The starting design is a 67-residue helical minibinder aimed at RelE, the toxin of a bacterial addiction module.

Target sequence: MLKPIIWIGSSLKDLKEFPKEVQREFGYALCQAQMNKKHHRTNPLKGFDGVMEIVSDYDKDTYRGIYTYKLGVNIYVLHTFKKKSKKGIKTPKEEIEVIKQRLKRAKEIAEGK

Starting binder sequence: SKQKKLLKLAKKAKNFDEFLQLLVDNGFITEEEKEQFKDNISKFFNTPEDFKEFVKQMEADAKIQQQ

In silico complex, binder last:
Amino acid sequence: MLKPIIWIGSSLKDLKEFPKEVQREFGYALCQAQMNKKHHRTNPLKGFDGVMEIVSDYDKDTYRGIYTYKLGVNIYVLHTFKKKSKKGIKTPKEEIEVIKQRLKRAKEIAEGK
Amino acid sequence: SKQKKLLKLAKKAKNFDEFLQLLVDNGFITEEEKEQFKDNISKFFNTPEDFKEFVKQMEADAKIQQQ
């Protein structure tokens, strides 16, 4: 079964502004998610249940795409963002808040609201 | 394996439309699923070059699965 993609908020618009190579990698990873496969550059997002993070490195920058796979029959893309040039692997607090708000929205959609 | 079959079909295709049709013809997806796939994926793979990169990623995944 192939899961449709639902884009929450500006997640698609933001992704379209990234370098083409990043768009291709995210598109490929999401295609695999639609087929119930995990792309090798995805990991569970800590602090969330059923939420995955796609990581793409391009030209010294890191890009991240956040999606769910456990809400009914759809893949929900919650957030796509470029990590600032700061060191470390932690997702910034402002990005976490966006993810939380959009996960709530995705849950409402999955429940038919 | 299904992964090897999918890669073979992808290598036969010139573009995403042909690839998706090969998936339908070989029973991997339905016509309805093909249309849903086009709606979701076409945003990222609009050119033959984009499709070639998609196939390269499939090949890379196949090598990783062999390790």

All structures and binding effects here are computed from models of the interface, and none is measured.

The binder sits on its third and fourth helices. Helix 3 runs from the target's L2 and I5 toward W7, L12 and K16. The binder's F37, I41, F44, F45 and F54 cover a target helix around G27, Y28 and C31. On helix 4, D50 forms salt bridges with the target's K20 and R24, while D61 hydrogen-bonds to its Y28, Q32 and H40. Each trial mutates the best design so far and is compared with it.

## Trial 1

Problem: Is the F54G variant predicted to bind at least as well as the starting design?

Solution: No, it falls far short. The binder's F54 rests against the target's Y28 and C31, and with glycine the model finds no reliable placement. Losing the ring probably leaves a cavity, and glycine may also loosen helix 4. F54 stays.

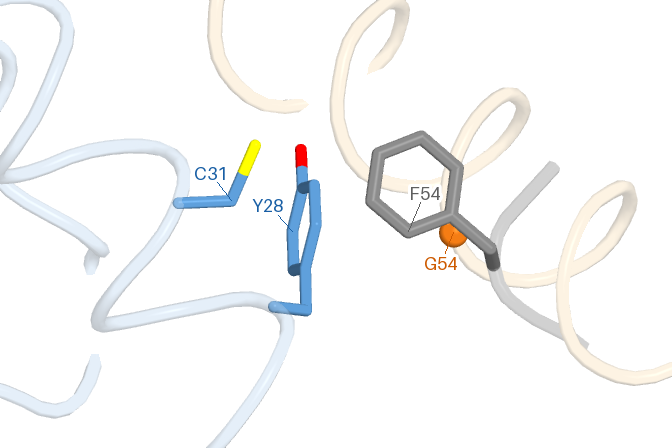
F54G near the target's Y28 and C31, with the old side chain gray, the new one orange and target residues blue. These views use one predicted model apiece and draw its polar contacts as dashes; the description keeps to bonds found in a majority of the models.

## Trial 2

Problem: In which direction does I41Q/A60E push predicted binding?

Solution: Upward, and both mutations are carried forward. On helix 3, I41 lies against the target's C31, whereas Q41 hydrogen-bonds to its Q34. Position 60 on helix 4 has no lasting target contact as either residue. The new polar pairing is a plausible cause, but the mutations are not tested separately.

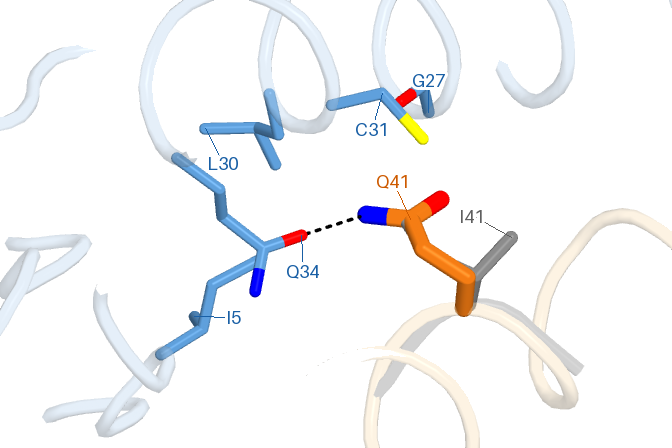
I41Q with the target's G27, C31 and Q34.

## Trial 3

Problem: Up, down or flat: how does D61M affect modelled binding?

Solution: Sharply down. The binder's D61 hydrogen-bonds to the target's Y28, Q32 and H40, and the methionine variant cannot be placed with confidence. A greasy side chain is a poor substitute for a carboxylate among these polar groups, which may explain the drop. D61 stays.

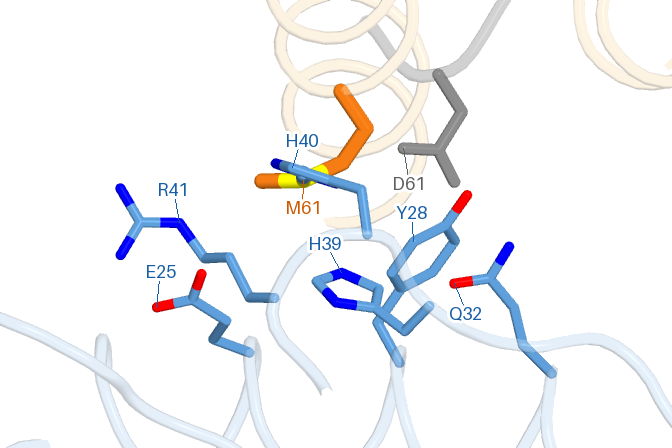
D61M with the target's Y28, Q32, H39 and H40.

## Trial 4

Problem: Does N40D make the design a weaker binder in the prediction?

Solution: No, a stronger one, and it is kept. The binder's N40 simply touches the target's I5. Aspartate retains that contact and adds hydrogen bonds to the I5 backbone and to Q34, while the binder's Q41 gains one to the target's G27 backbone. A similarly sized side chain that accepts hydrogen bonds more strongly seems to suit this pocket.

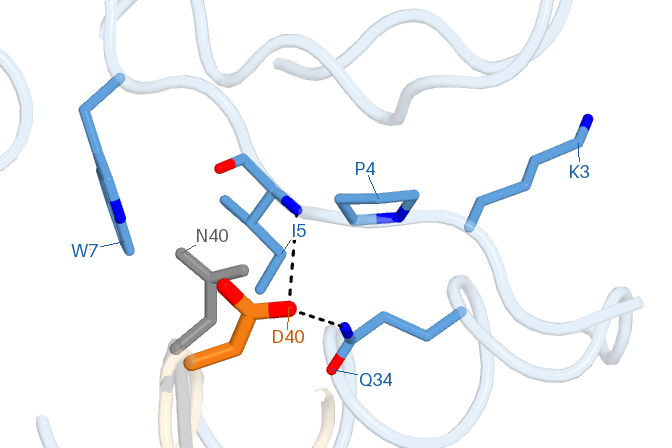
N40D with the target's I5, W7 and Q34.

## Trial 5

Problem: Explain what Q36I is expected to do to binding.

Solution: It enhances binding and is carried forward. On helix 3, both glutamine and isoleucine lie against the target's L2 and P4. Since these partners are nonpolar, a hydrocarbon side chain probably complements them better than an amide does.

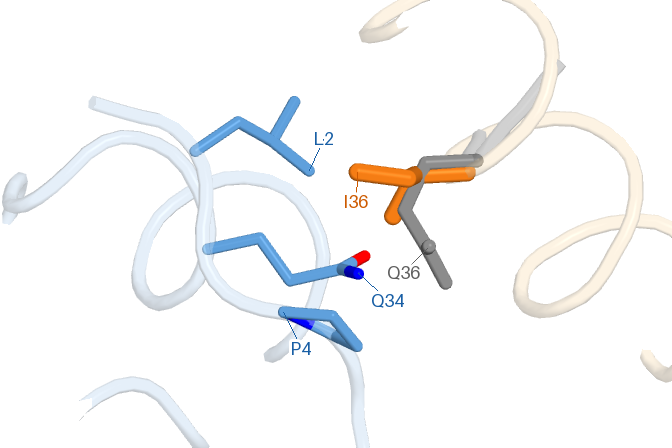
Q36I with the target's L2 and P4.

## Trial 6

Problem: Is E33D/F54K predicted to match or beat the best design so far?

Solution: No, it falls well short and is dropped. The binder's E33 touches the target's L2, and F54 covers its Y28 and C31, but the variant has no dependable binding position. A charge in the nonpolar site at 54 is a likely culprit, in line with F54G, though shortening E33 could also contribute.

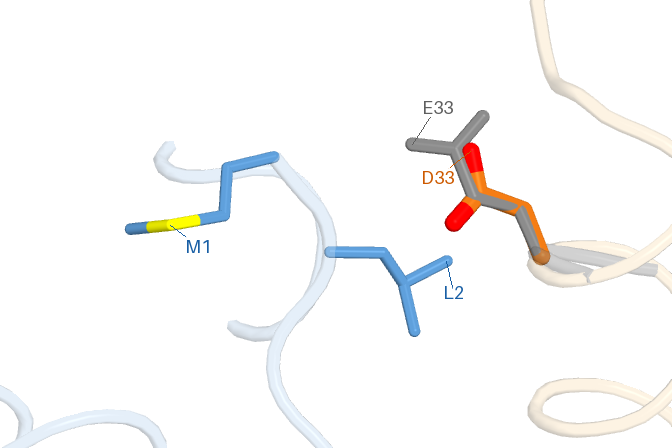
E33D with the target's M1 and L2.

## Trial 7

Problem: Which way does D40E/F54Y move computed binding?

Solution: Downward, so neither is kept. The longer E40 still touches the target's I5 but trades its hydrogen bonds to the I5 backbone and Q34 for one to W7. The binder's Q41 also loses its bond to the target's G27. Y54 keeps the phenylalanine's partners, which points toward position 40, although the added hydroxyl may carry its own cost.

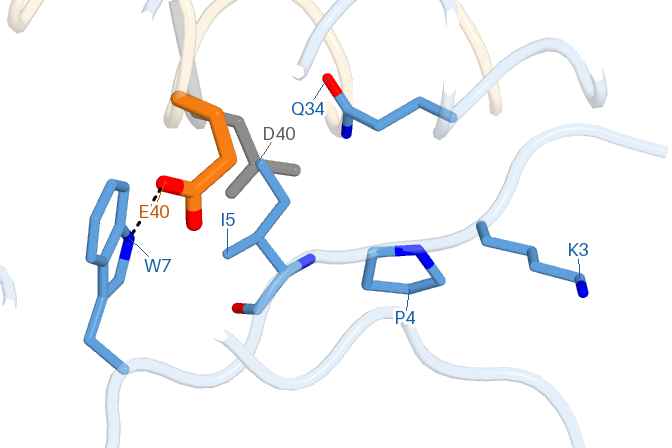
D40E with the target's I5, W7 and Q34.

## Trial 8

Problem: Does F37I/D40Q send predicted binding up, down or nowhere?

Solution: Far down, and the pair is discarded. The binder's F37 spans the target's L2, C31, Q34 and M35, while isoleucine reaches only L2. Q40 preserves hydrogen bonds to the target's I5 backbone and Q34 and also touches P4. Lost packing at 37 may be responsible, but so may the lost charge at 40.

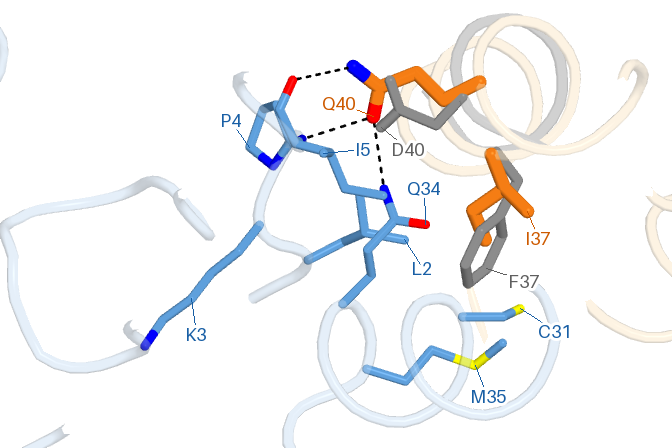
F37I/D40Q with the target's L2, I5, C31, Q34 and M35.

## Trial 9

Problem: Is the L6H variant expected to bind more weakly?

Solution: No, about equally. L6 on helix 1 has no persistent target contact, and histidine only grazes the target's K37. So peripheral a touch seems to matter little, and L6 stays.

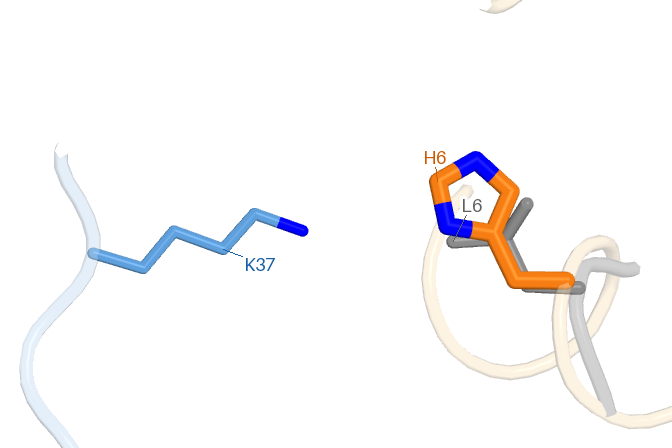
L6H with the target's K37.

## Trial 10

Problem: What does L20A do to modelled binding?

Solution: It improves binding and is kept. Neither residue at this helix 2 position stays in touch with the target, so local contacts do not explain the gain. Elsewhere, the binder's Q3 gains a hydrogen bond to the target's K37, E33 meets its M1 and K43 meets its W7, while F37 leaves its Q34. The smaller side chain may let the helices settle differently.

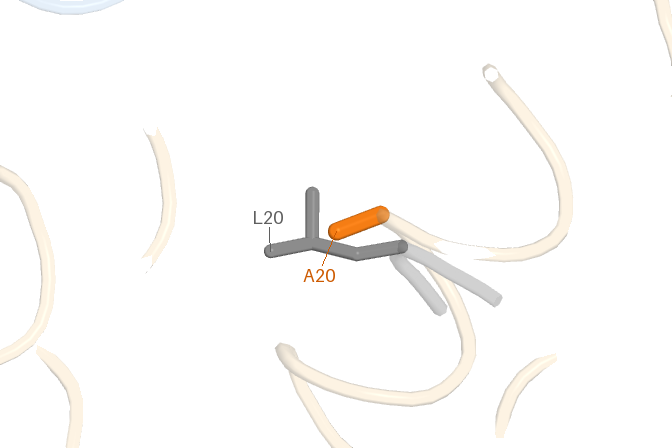
L20A, with no target residue close enough to be drawn.

## Trial 11

Problem: Does L23M/D40M at least equal the best design so far in predicted binding?

Solution: No, it falls short and is set aside. On helix 2, L23 brushes the target's M35, a touch that M23 loses. M40 lies against the target's I5, G27, L30 and Q34 but gives up aspartate's hydrogen bonds. The binder's Q41 and Q3 lose theirs too. Although F44 gains contact with the target's K16 and D61 bonds to its Q32, these gains apparently cannot replace the polar network.

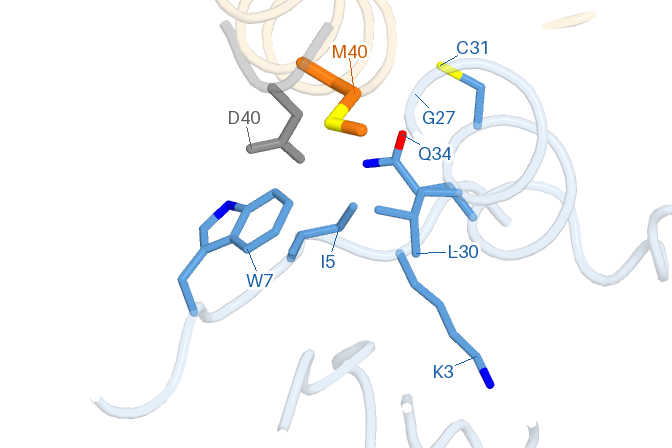
D40M with the target's I5, G27, L30 and Q34.

## Trial 12

Problem: In which direction does E33F/D50E shift expected binding?

Solution: Downward, so both are dropped. The binder's E33 touches the target's M1 and L2 and hydrogen-bonds to the L2 backbone. Phenylalanine only skims L2, and the binder's I36 loses that partner as well. E50 still touches the target's R24 but lacks the salt bridge of D50, despite having the same charge. Either loss could account for the decline.

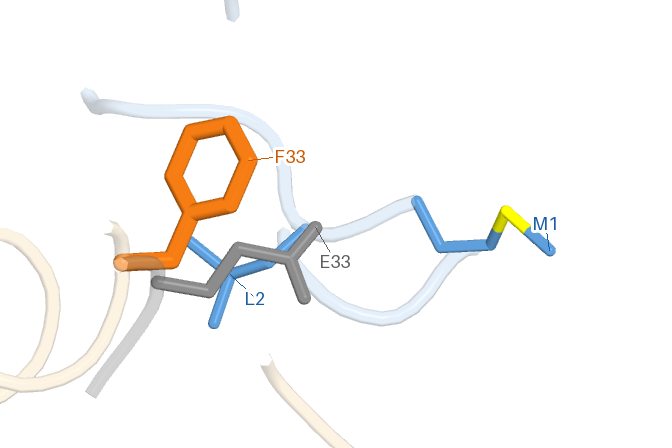
E33F with the target's M1 and L2.

## Trial 13

Problem: Up, down or flat: what is the predicted effect of I64V?

Solution: Essentially flat, and I64 stays. Near the end of helix 4, both residues touch the target's H40, so the extra carbon appears dispensable. The binder's Q57 also swaps a hydrogen bond to the target's R24 backbone for contact with E25.

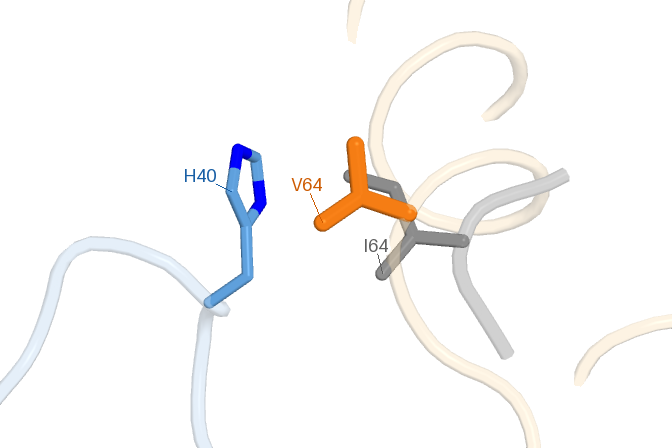
I64V with the target's H40.

## Trial 14

Problem: Does F37L/Q57Y weaken computed binding?

Solution: No, it strengthens it, and both are carried forward. L37 keeps the target's L2 and exchanges C31 and M35 for Q34, while the binder's F16 now reaches C31. Y57 gives up glutamine's hydrogen bond to the target's R24 backbone and lies against E25 and Y28. The binder's D61 gains a bond to the target's H39, though E33 and K43 lose the target's M1 and W7, respectively. Repacking around C31 and the broad ring at 57 could each help.

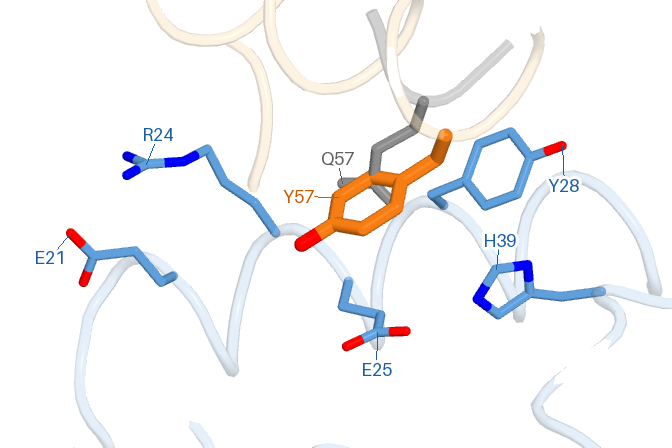
Q57Y with the target's R24, E25, Y28 and H39.

## Trial 15

Problem: Explain how Y57H affects predicted binding.

Solution: It leaves binding about unchanged, and Y57 stays. Histidine lies against the target's E25 and Y28 just as tyrosine does, suggesting that either flat ring serves here.

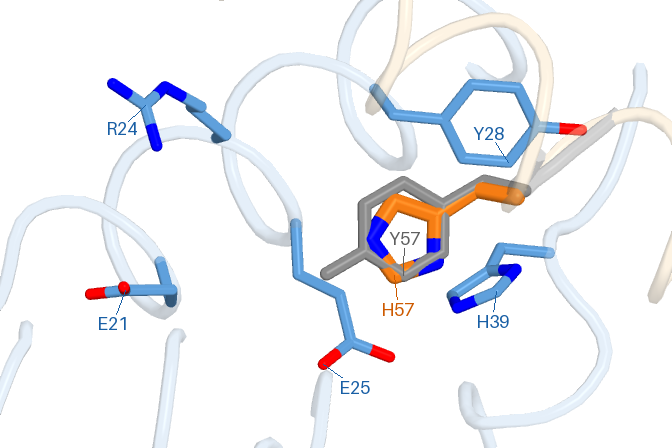
Y57H with the target's E25 and Y28.

## Trial 16

Problem: Is D40Y/D50F expected to bind at least as well as the best design so far?

Solution: No, it binds less well and is not kept. Y40 touches the target's I5 and W7 without aspartate's hydrogen bonds, and F50 touches its R24 without a salt bridge. The binder's K43 loses the target's L12 and K16, and F44 exchanges W7 for R24. Both rings replace polar pairings, and the bulk at 40 may also displace the end of helix 3.

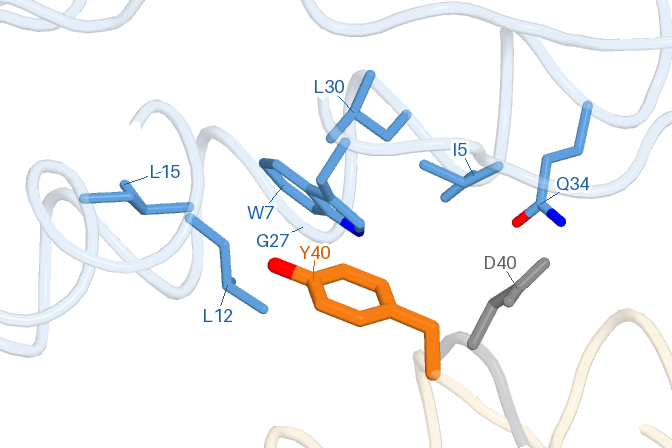
D40Y with the target's I5, W7 and Q34.

## Trial 17

Problem: Which way does Q41R/E53L push modelled binding?

Solution: Steeply downward, and the pair is rejected. The binder's Q41 touches the target's C31 and hydrogen-bonds to its G27 backbone and Q34, while E53 forms a salt bridge with its R24. The variant yields no trustworthy placement. Arginine may be too long for the site and leucine cannot pair with a charge, but their shares are unknown.

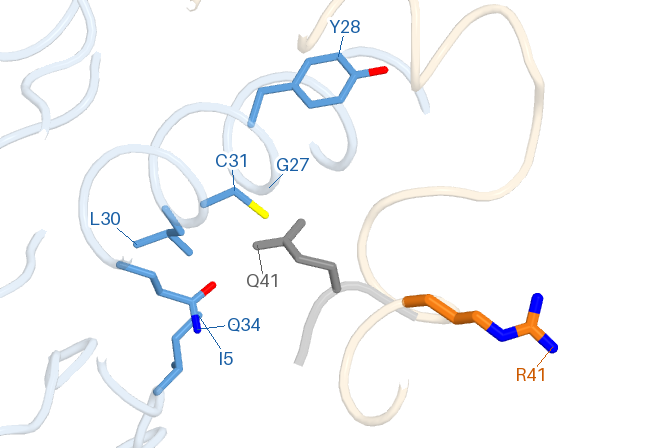
Q41R with the target's G27, C31 and Q34.

## The resulting design

The best design overall comes from trial 14 and carries L20A/Q36I/F37L/N40D/I41Q/Q57Y/A60E. It is predicted to bind far better than the starting design, with a confidently modelled interface.

Final binder sequence: SKQKKLLKLAKKAKNFDEFAQLLVDNGFITEEEKEILKDDQSKFFNTPEDFKEFVKYMEEDAKIQQQ

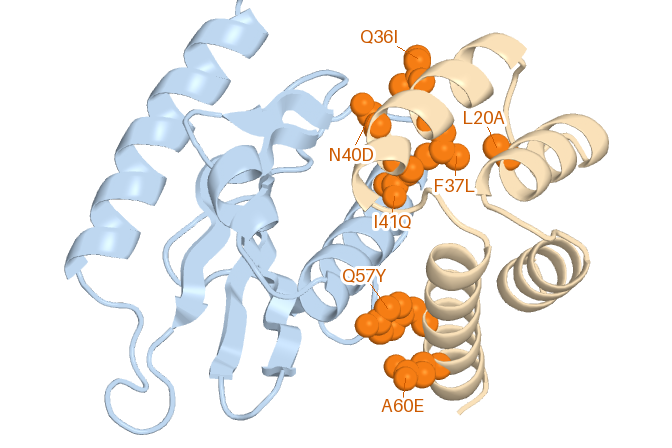
The whole final complex, with the target pale blue, the binder pale orange and side chains that differ from the start as orange spheres.

## What this target wants

The predictions favor a nonpolar center over the target's G27, Y28 and C31. The binder's F54 is important there, flanked by the untested F44, F45 and M58. Nonpolar residues at binder positions 36 and 37 suit the target's L2, and tyrosine or histidine at 57 suits its E25 and Y28. A small residue at 20 seems to help indirectly, while 6 and 64 tolerate the changes tried.

Around this center, the models favor closely fitted polar side chains. The binder's D40 and Q41 engage the target's Q34 and the backbones of I5 and G27, and E33 engages the L2 backbone. The binder's D50 and E53 pair with the target's R24, and D61 with its Y28, H39 and H40.

The predictions argue most directly against removing the ring at 54 or putting a greasy residue at 61. They also disfavor longer side chains at 40 and disturbing the polar pairings at 33, 41, 50 and 53, although that evidence comes from paired mutations.